# Fitting an antibody to a RelE/StbE toxin

The surface under the antibody was a patch of strands, bordered by arginine-bearing loops and a little of one helix. It belonged to a bacterial addiction module toxin of the RelE/StbE family, and the binder was an antibody Fv. Nothing was tested at the bench: every structure and binding outcome was a model's prediction.

The target sequence: MSTVVWLDEALEDLKLIGEYIAQENANAAYNVLIKIKATADNLSRHPEIGRSGRVFGTREIVISDLPYILAYEITDRDIRILAVMHTSRKWPENFKHS

The starting antibody: VH: EVKLLESGGGLVQPGGSQKLSCAASGFTFSEYFMSWVRQAPGKGLEWIGEIRPEEDEANYTPSLKDKFIISRDNAKNTLYLQMSKVRSEDTALYYCARGKDYSLDYWGQGTTLTVSS VL: DIVMTQAAFSNPVTLGTSASISCRSSKSVPKFFGNIQLYWYLQKPGQSPQLLIYQLSNRASGVPDRFSSSGSGTDFTLRISRVEAEDVGVYYCAQANVGTATFGGGTKLEIK

Predicted structure:
């Protein structure tokens, strides 16, 4: 089982996502961040469930039911979360009311 | 040597359909995003869309989404652009380009589609 | 969607002097993996576009060091020192994002 490590820029991505959503709904922001973190944590057991990433040597996984993609890298020692990227898809309605 | 050669252009009637091809060589085609970009006479570059190496997902400029279908055949090292219901504004030089990360690092010479008036 | 704006023509320059080409985006250009996703392409007369600069400031293979690019947020500049006759063409800035890309309208470099 590999250790999941968040790079500083991916942590900044999380911060900006949380702040954006919290302008409308603080509980929705929390739930979104939890889901993103849970998806990343699952990579420790299932590092190859993502697809080939846009950048060579990286992988990507779509966050279920959210307009976000995790970009990550598998190394000999760990799994590095490189970015959390917004897709061009619209927000689902449920984020505004949870 | 990376080479991209577009073909399938020519004269098409308004409302018609056309399929453009791009033959790739000199690299492992199945590992790269591939893109289509067009340039109307005397105008700038317009990104049409891209397709993932896995052949399963294409993304498009939103205004073109229902008009164009991008596909690829990795066994034949070929990228395709299917166009439907063409109009005079689709008259352009159509370029095939290789995606390296988020850049378009190699371009073909283009194939011209002319939609008669 | 992000709009990339360029003037259609640069101020004409004398061979051997410097030129600057501006690009402005309507929103902050994406930053992935610490890299700003701003690109420059050159289209010489009668030729296909070629990649010139990637990720804001990195020169593509074979591009001379007299080409440089800088900027942040929404304002970007391509600078060409010691302009040569073969630098004539149209320079396009572009941004890239997940599943999209957008070109500027292009700036034609003119020599006096």
């Amino acid at each position: 089982m590999s250790t999941v490590v968040w790079l500083d820029e991916a942590l900044e991505d999380l911060k900006l996502i949380g702040e954006y959503i919290a302008q409308e709904n603080a509980n929705a922001a929390y739930n979104v961040l939890i889901k993103i973190k849970a998806t990343a944590d699952n990579l420790s057991r299932h590092p190859e469930i993502g697809r080939s990433g846009r950048v060579f040597g990286t992988r990507e996984i779509v966050i279920s039911d959210l307009p976000y993609i995790l970009a990550y890298e598998i190394t000999d020692r760990d799994i590095r979360i490189l970015a959390v990227m917004h897709t061009s898809r619209k927000w689902p309605e449920n984020f505004k009311h949870s | 040597e990376v080479k991209l050669l577009e073909s399938g252009g020519g004269l098409v009637q308004p409302g018609g359909s056309q399929k453009l091809s791009c033959a790739a060589s000199g690299f492992t085609f199945s590992e790269y995003f591939m893109s289509w970009v067009r340039q109307a006479p005397g105008k700038g570059l317009e990104w049409i869309g891209e397709i993932r190496p896995e052949e399963d997902e294409a993304n498009y400029t939103p205004s073109l989404k229902d008009k164009f279908i991008i596909s690829r055949d990795n066994a034949k090292n070929t990228l395709y652009l299917q166009m439907s219901k063409v109009r005079s504004e689709d008259t352009a030089l159509y370029y095939c380009a290789r995606g390296k990360d988020y850049s378009l690092d190699y371009w073909g010479q283009g194939t011209t589609l002319t939609v008669s008036s | 969607d992000i709009v990339m704006t360029q003037a259609a023509f640069s101020n004409p320059v004398t061979l051997g002097t410097s030129a600057s080409i501006s690009c402005r985006s309507s929103k902050s250009v994406p930053k992935f993996f610490g890299n700003i996703q701003l690109y420059w392409y050159l289209q010489k007369p009668g030729q296909s576009p070629q990649l010139l600069i990637y990720q804001l400031s990195n020169r593509a293979s074979g591009v001379p060091d007299r080409f440089s690019s800088s900027g942040s947020g929404t304002d970007f500049t391509l600078r060409i020192s010691r302009v040569e006759a073969e630098d004539v063409g149209v320079y396009y800035c572009a941004q890239a994002n997940v599943g999209t890309a957008t070109f500027g309208g292009g700036t034609k470099l003119e020599i006096k």

We'll mark heavy-chain residues H: and light-chain residues L:, numbered sequentially along each chain, and leave target residues unprefixed. Each candidate was built from the incumbent, the best design so far, and compared with it.

## Phenylalanine in place of H:Tyr32, serine in place of H:Glu50

We begin in the heavy chain, where H:Tyr32 in CDR-H1 rested on Phe56 and H:Glu50 in CDR-H2 formed a salt bridge with Arg54. The binder bearing both mutations was predicted to engage the target far less tightly than the incumbent. It had no reliable placement. Losing the salt bridge was a plausible cause, though neither mutation was tested alone.

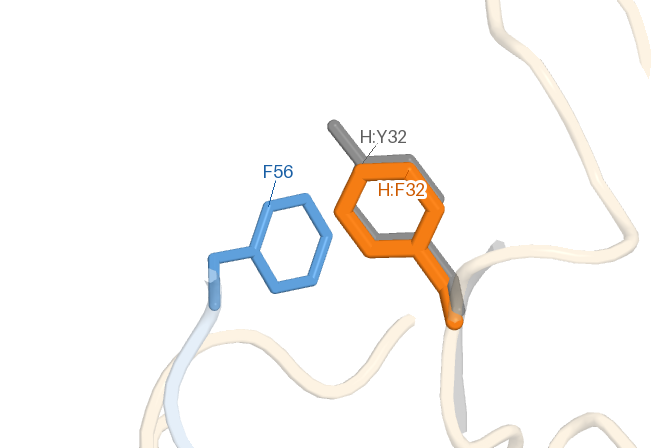
Phenylalanine in place of H:Tyr32, laid onto the earlier pose near Phe56, with the old side chain gray, the new one orange and the target blue. In every panel, a dashed line is a polar contact in that particular model; the text follows the consensus of the predictions, so the two can differ.

## Aspartate in place of L:Gly34

Over in CDR-L1, the backbone of L:Gly34 hydrogen-bonded to Glu9 on the target's helix. In the model, aspartate appeared to leave the binder far worse at binding. No dependable pose emerged, possibly because one carboxylate would have repelled the other.

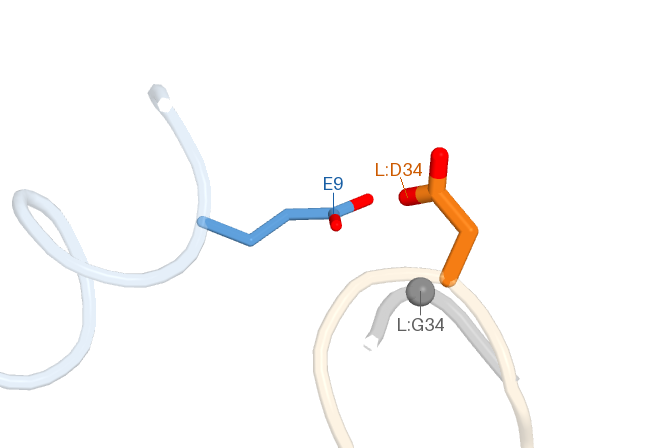
Aspartate in place of L:Gly34, laid onto the earlier pose beside Glu9.

## Tryptophan in place of H:Glu50, tyrosine in place of H:Glu54

Both acids sat in CDR-H2, H:Glu50 paired with Arg54 and H:Glu54 hydrogen-bonded to the backbone and side chain of Ser52. The computed call on binding was a large loss. The complex was too uncertain to read, but bulky, neutral rings probably suited this basic loop less well than acids did.

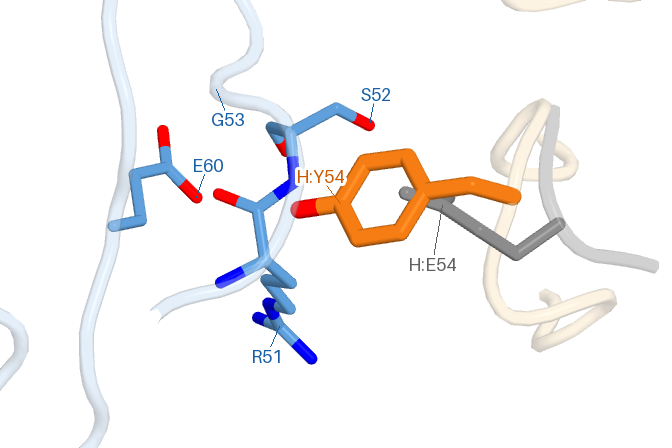
Tyrosine in place of H:Glu54, laid onto the earlier pose near Arg51, Ser52, Gly53 and Glu60.

## Serine in place of L:Gly34

Back now to the glycine whose backbone bonded to Glu9. What serine did to predicted binding was essentially nothing. It kept that bond and added another to Glu9, suggesting room for a small neutral side chain. Notice that an extra hydrogen bond need not pay, since it often just replaces one to water.

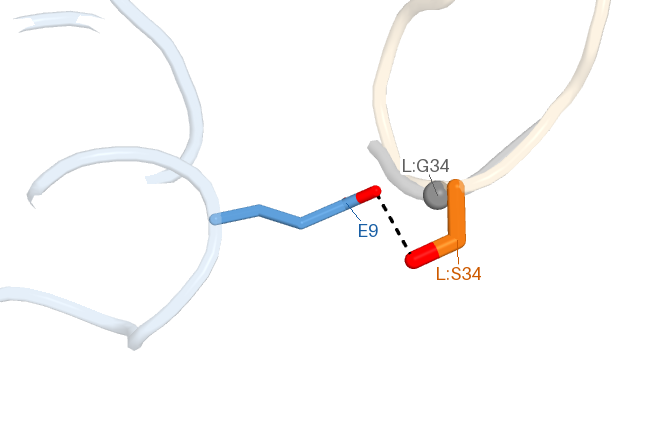
Serine in place of L:Gly34, beside Glu9.

## Tyrosine in place of L:Phe32

In the same loop, L:Phe32 lay against Met85. The binder bearing tyrosine was expected to hold the target about as tightly as the incumbent. The ring still met Met85, and its hydroxyl seemed to matter little.

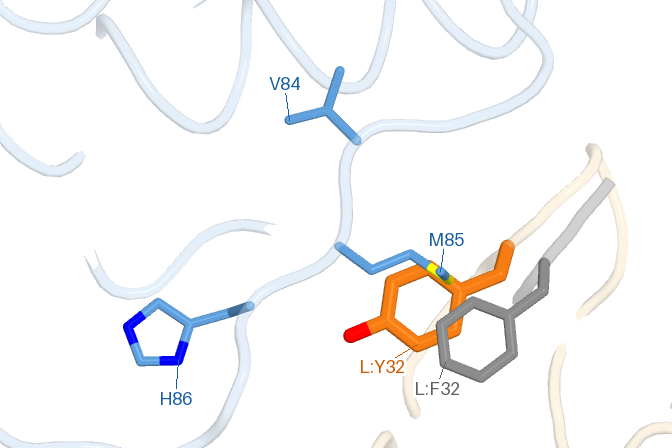
Tyrosine in place of L:Phe32, with Val84, Met85 and His86.

## Serine in place of H:Tyr102

In CDR-H3, H:Tyr102 leaned on Arg54. Serine appeared, in the model, to leave the binder worse at binding, and its position on the target became uncertain. An aromatic ring offers arginine a broad face to lie against, which serine presumably could not supply.

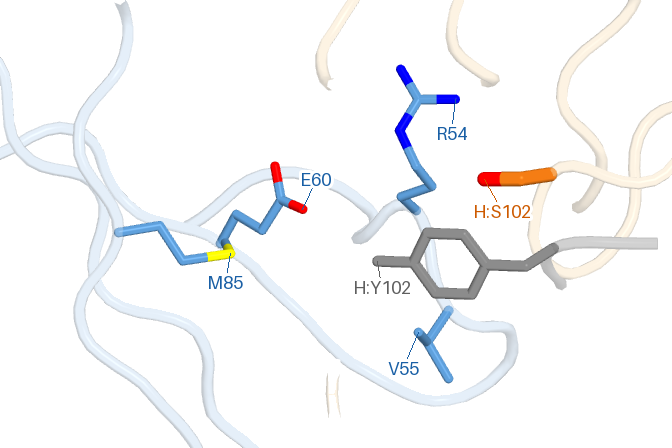
Serine in place of H:Tyr102, with Arg54, Val55, Glu60 and Met85.

## Lysine in place of H:Phe33, glutamine in place of L:Phe32

H:Phe33 in CDR-H1 also touched Arg54, while L:Phe32 covered Met85. The predicted verdict on binding was a large loss, with no trustworthy pose. Lysine may have been repelled by the arginine, or glutamine may have been too polar for the methionine; the pair could not tell us which.

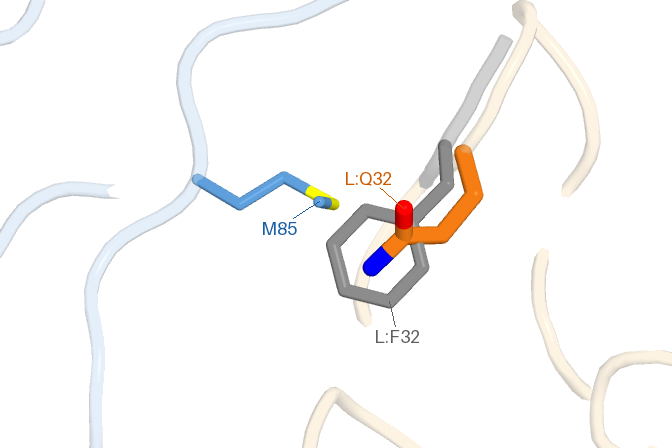
Glutamine in place of L:Phe32, laid onto the earlier pose near Met85.

## Tryptophan in place of H:Arg52

H:Arg52 in CDR-H2 lay against Arg51 despite their like charges, hydrogen-bonded to the Ser52 backbone and formed a salt bridge with Glu60. What tryptophan did to modelled binding was reduce it sharply. No convincing pose remained, perhaps because the large, rigid ring could not fit along this polar loop.

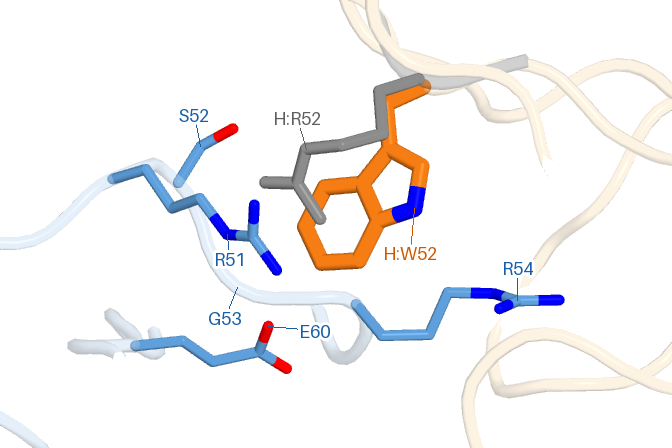
Tryptophan in place of H:Arg52, laid onto the earlier pose near Arg51, Ser52, Arg54 and Glu60.

## Tyrosine in place of L:Phe33, aspartate in place of L:Gly99

L:Phe33 in CDR-L1 covered a hydrophobic patch of Val55, Ala71, Leu82 and Ala83, while L:Gly99 in CDR-L3 only grazed Arg54. The binder bearing both mutations was predicted to engage the target more tightly, and became the incumbent.

Tyrosine covered the same patch, and aspartate hydrogen-bonded to the backbone and side chain of Ser88. Elsewhere, the L:Val98 backbone bonded to Arg54, H:Glu54 pressed against Ser52, and H:Tyr32 left Phe56. The new hold on Ser88 was an attractive explanation, but the credit belonged to the pair.

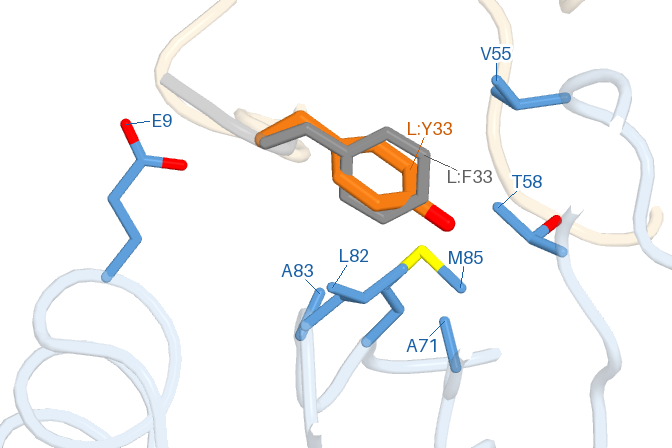
Tyrosine in place of L:Phe33, with Val55, Ala71, Leu82 and Ala83.

## Isoleucine in place of both H:Phe33 and H:Asp101

In the new incumbent, H:Phe33 touched Arg54 and H:Asp101 in CDR-H3 touched Val55. The modelled binder appeared worse at binding with these mutations. Both isoleucines met Arg54, H:Ile101 also through a backbone hydrogen bond, but H:Arg52 now approached that same positive charge and L:Val98 lost Thr87. Giving up a ring and an acid near an arginine may have outweighed the new contacts.

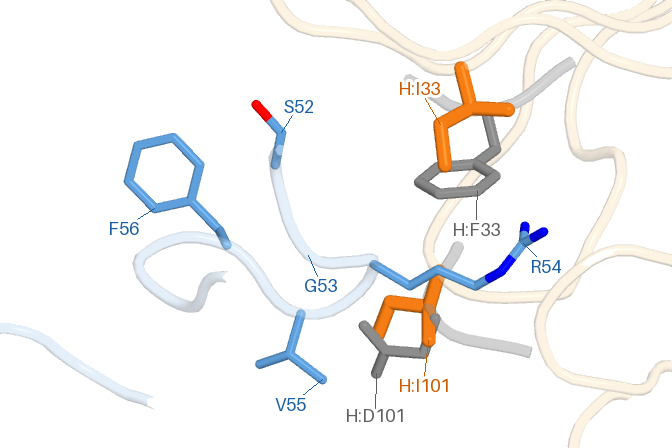
Isoleucine in place of H:Phe33 and H:Asp101, with Gly53, Arg54, Val55 and Phe56.

## Phenylalanine in place of H:Tyr102

Here the ring against Arg54 lost just its hydroxyl. The computed binding call was a gain, and this candidate became the incumbent, keeping L:Tyr33 and L:Asp99. The ring stayed on Arg54, and H:Pro53 came against Ser52. Those contacts hardly explained the gain, but alongside the serine result they suggested that the ring was what counted.

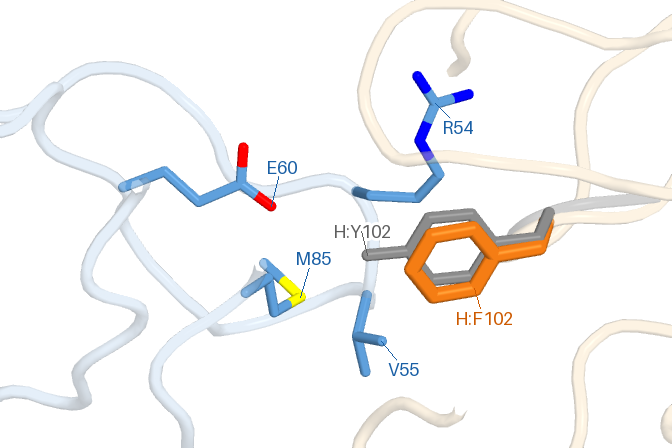
Phenylalanine in place of H:Tyr102, with Arg54, Val55, Glu60 and Met85.

## Methionine in place of L:Tyr33

By now L:Tyr33 rested on Val55, Leu82 and Ala83. Methionine did essentially nothing to predicted binding. It kept only Leu82, and CDR-L3 lost contacts with Thr87 and Ser88. However, L:Phe32 reached Val55 and Ala71, and H:Phe102 reached Val55, so neighboring rings may have compensated.

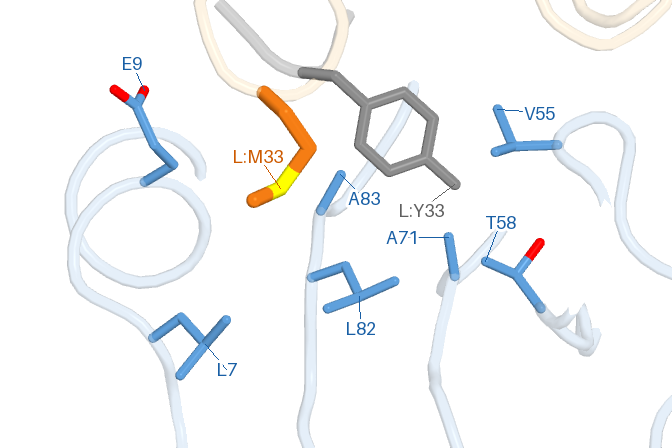
Methionine in place of L:Tyr33, with Val55, Ala71, Leu82 and Ala83.

## Alanine in place of L:Asn35

L:Asn35 in CDR-L1 had no lasting contact with the target. The binder bearing alanine was expected to bind about as tightly as the incumbent. Alanine made no steady contact either, which probably explained the indifference. H:Tyr32 regained Phe56, while L:Asn97 lost Thr87.

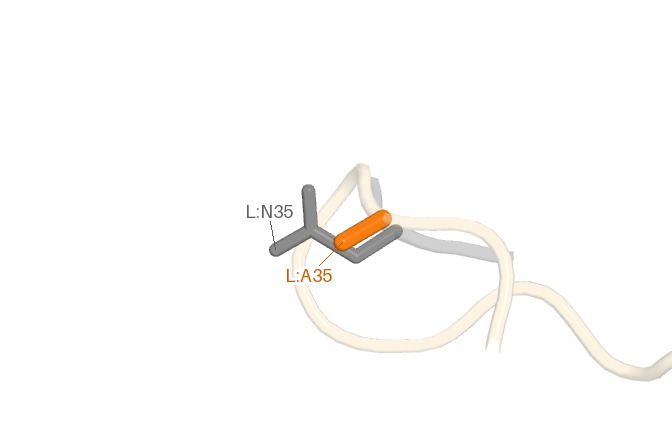
Alanine in place of L:Asn35, with no target residue near enough to draw.

## Alanine in place of L:Tyr33, aspartate in place of L:Gly34

These neighbors held the hydrophobic patch and the backbone bond to Glu9, respectively. In the model, the mutations appeared to leave the binder worse at binding. Alanine only brushed Glu9, Leu82 and Ala83, and aspartate lay against Glu9 without the hydrogen bond. Other rings reached Val55, but CDR-L3 contacts slipped. Both the exposed patch and the adjacent acids could have contributed.

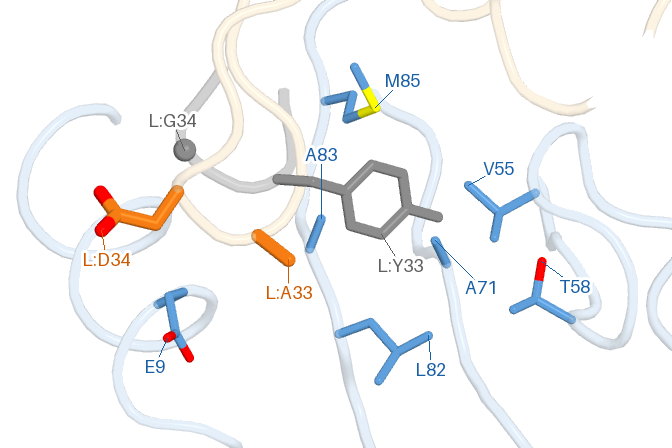
Alanine in place of L:Tyr33 and aspartate in place of L:Gly34, with Glu9, Val55, Leu82 and Ala83.

## Leucine in place of L:Phe32, phenylalanine in place of L:Tyr33

L:Phe32 lay on Met85, and L:Tyr33 on Val55, Leu82 and Ala83. The predicted call on binding was a loss. Leucine kept Met85, and phenylalanine covered the patch plus Ala71 and Met85, so local contacts offered no clear reason. Farther away, L:Asn97 lost Thr87 and L:Thr100 lost Ser88, but that had also happened harmlessly with methionine.

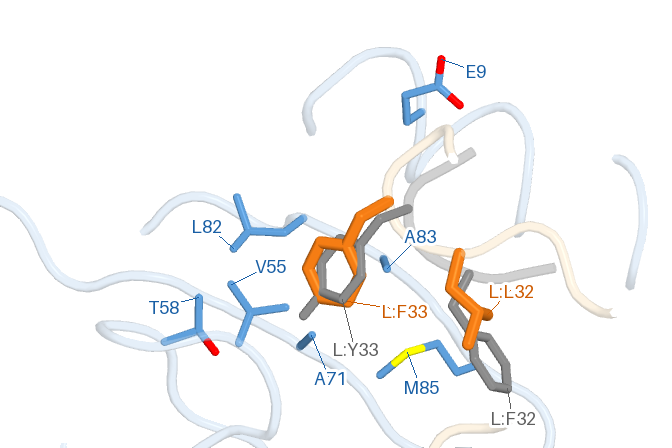
Leucine in place of L:Phe32 and phenylalanine in place of L:Tyr33, with Val55, Ala71, Leu82, Ala83 and Met85.

## Tryptophan in place of L:Tyr33, aspartate in place of L:Asn35

Again the tyrosine lay on the hydrophobic patch, while the asparagine had no steady partner. What this pair did to computed binding was reduce it greatly. Tryptophan covered the patch, Ala71 included, aspartate found no steady partner, and L:Asn97 lost Thr87. The contacts did not account for so large a drop, though bulk or charge might have disturbed the loop.

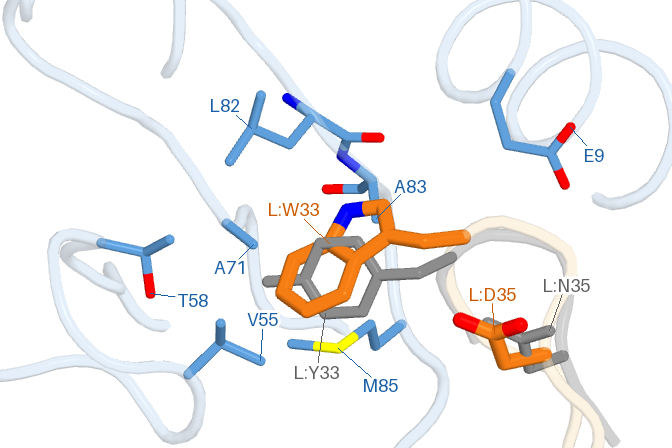
Tryptophan in place of L:Tyr33 and aspartate in place of L:Asn35, with Glu9, Val55, Ala71, Leu82 and Ala83.

## Histidine in place of H:Arg52

Recall that this arginine touched Arg51, bonded to the Ser52 backbone and paired with Glu60. The binder bearing histidine was predicted to engage the target about as tightly as the incumbent. Histidine lay against Ser52 and kept the backbone bond, though neighbors lost contacts with Ser52 and Gly53. Relief from the repulsion with Arg51 may have offset the lost salt bridge, in a ring compact enough to fit where tryptophan apparently could not.

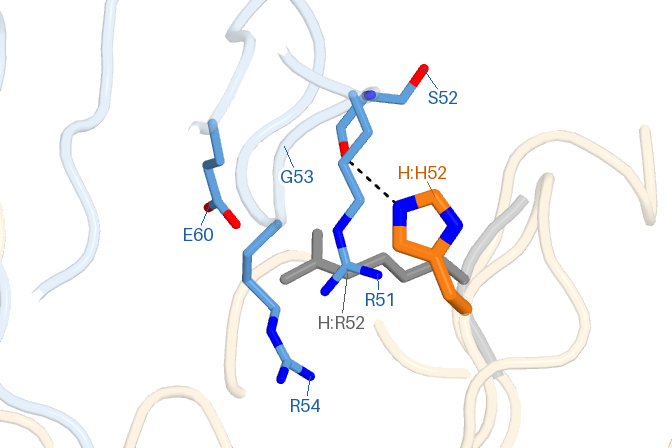
Histidine in place of H:Arg52, with Arg51, Ser52, Arg54 and Glu60.

## Phenylalanine in place of L:Thr100

L:Thr100 in CDR-L3 sat against Ser88. In the model, phenylalanine appeared to leave the binder no better or worse at binding. The ring merely skimmed Ser88, suggesting that it had little to grip. Elsewhere, H:Asp101 formed a backbone bond with Arg54, L:Tyr33 reached Met85, and L:Asn97 lost Thr87.

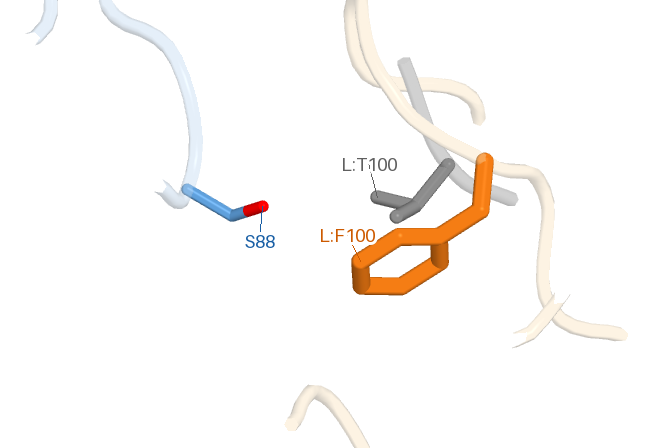
Phenylalanine in place of L:Thr100, beside Ser88.

## What this target wants

The best design carried tyrosine in place of L:Phe33, aspartate in place of L:Gly99 and phenylalanine in place of H:Tyr102. It was predicted to bind far better than the start, with a moderately confident interface.

Its sequence: VH: EVKLLESGGGLVQPGGSQKLSCAASGFTFSEYFMSWVRQAPGKGLEWIGEIRPEEDEANYTPSLKDKFIISRDNAKNTLYLQMSKVRSEDTALYYCARGKDFSLDYWGQGTTLTVSS VL: DIVMTQAAFSNPVTLGTSASISCRSSKSVPKFYGNIQLYWYLQKPGQSPQLLIYQLSNRASGVPDRFSSSGSGTDFTLRISRVEAEDVGVYYCAQANVDTATFGGGTKLEIK

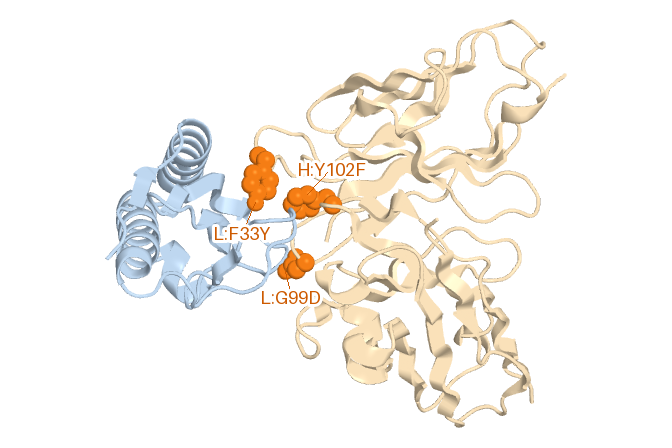
The final complex, with the target pale blue, the binder pale orange and the side chains that differ from the start as orange spheres.

So what did the predictions favor? On the basic loop, they favored rings and acids: H:Phe33, H:Phe102 and H:Glu50 around Arg54, H:Glu57 beside Arg51, and H:Glu54 bonded to Ser52. Within that group, only the ring at H:102 was tested alone. Next door, H:52 accepted arginine or histidine, both bonding to the Ser52 backbone.

Over the strands, they favored hydrophobic cover, with an aromatic ring at L:32 on Met85 and tyrosine or methionine at L:33 near Leu82. Glycine or serine suited L:34 beside Glu9. In CDR-L3, L:Val98 covered Ile69, Met85 and Thr87, and L:Asp99 bonded to Ser88, although its benefit was never separated from that of L:Tyr33.

They argued against aspartate at L:34, tryptophan at H:52 and serine at H:102. Less certainly, because these mutations came in pairs, they also discouraged removing the acids and rings around Arg54, giving up the ring at L:32, or putting something as small as alanine or as large as tryptophan at L:33.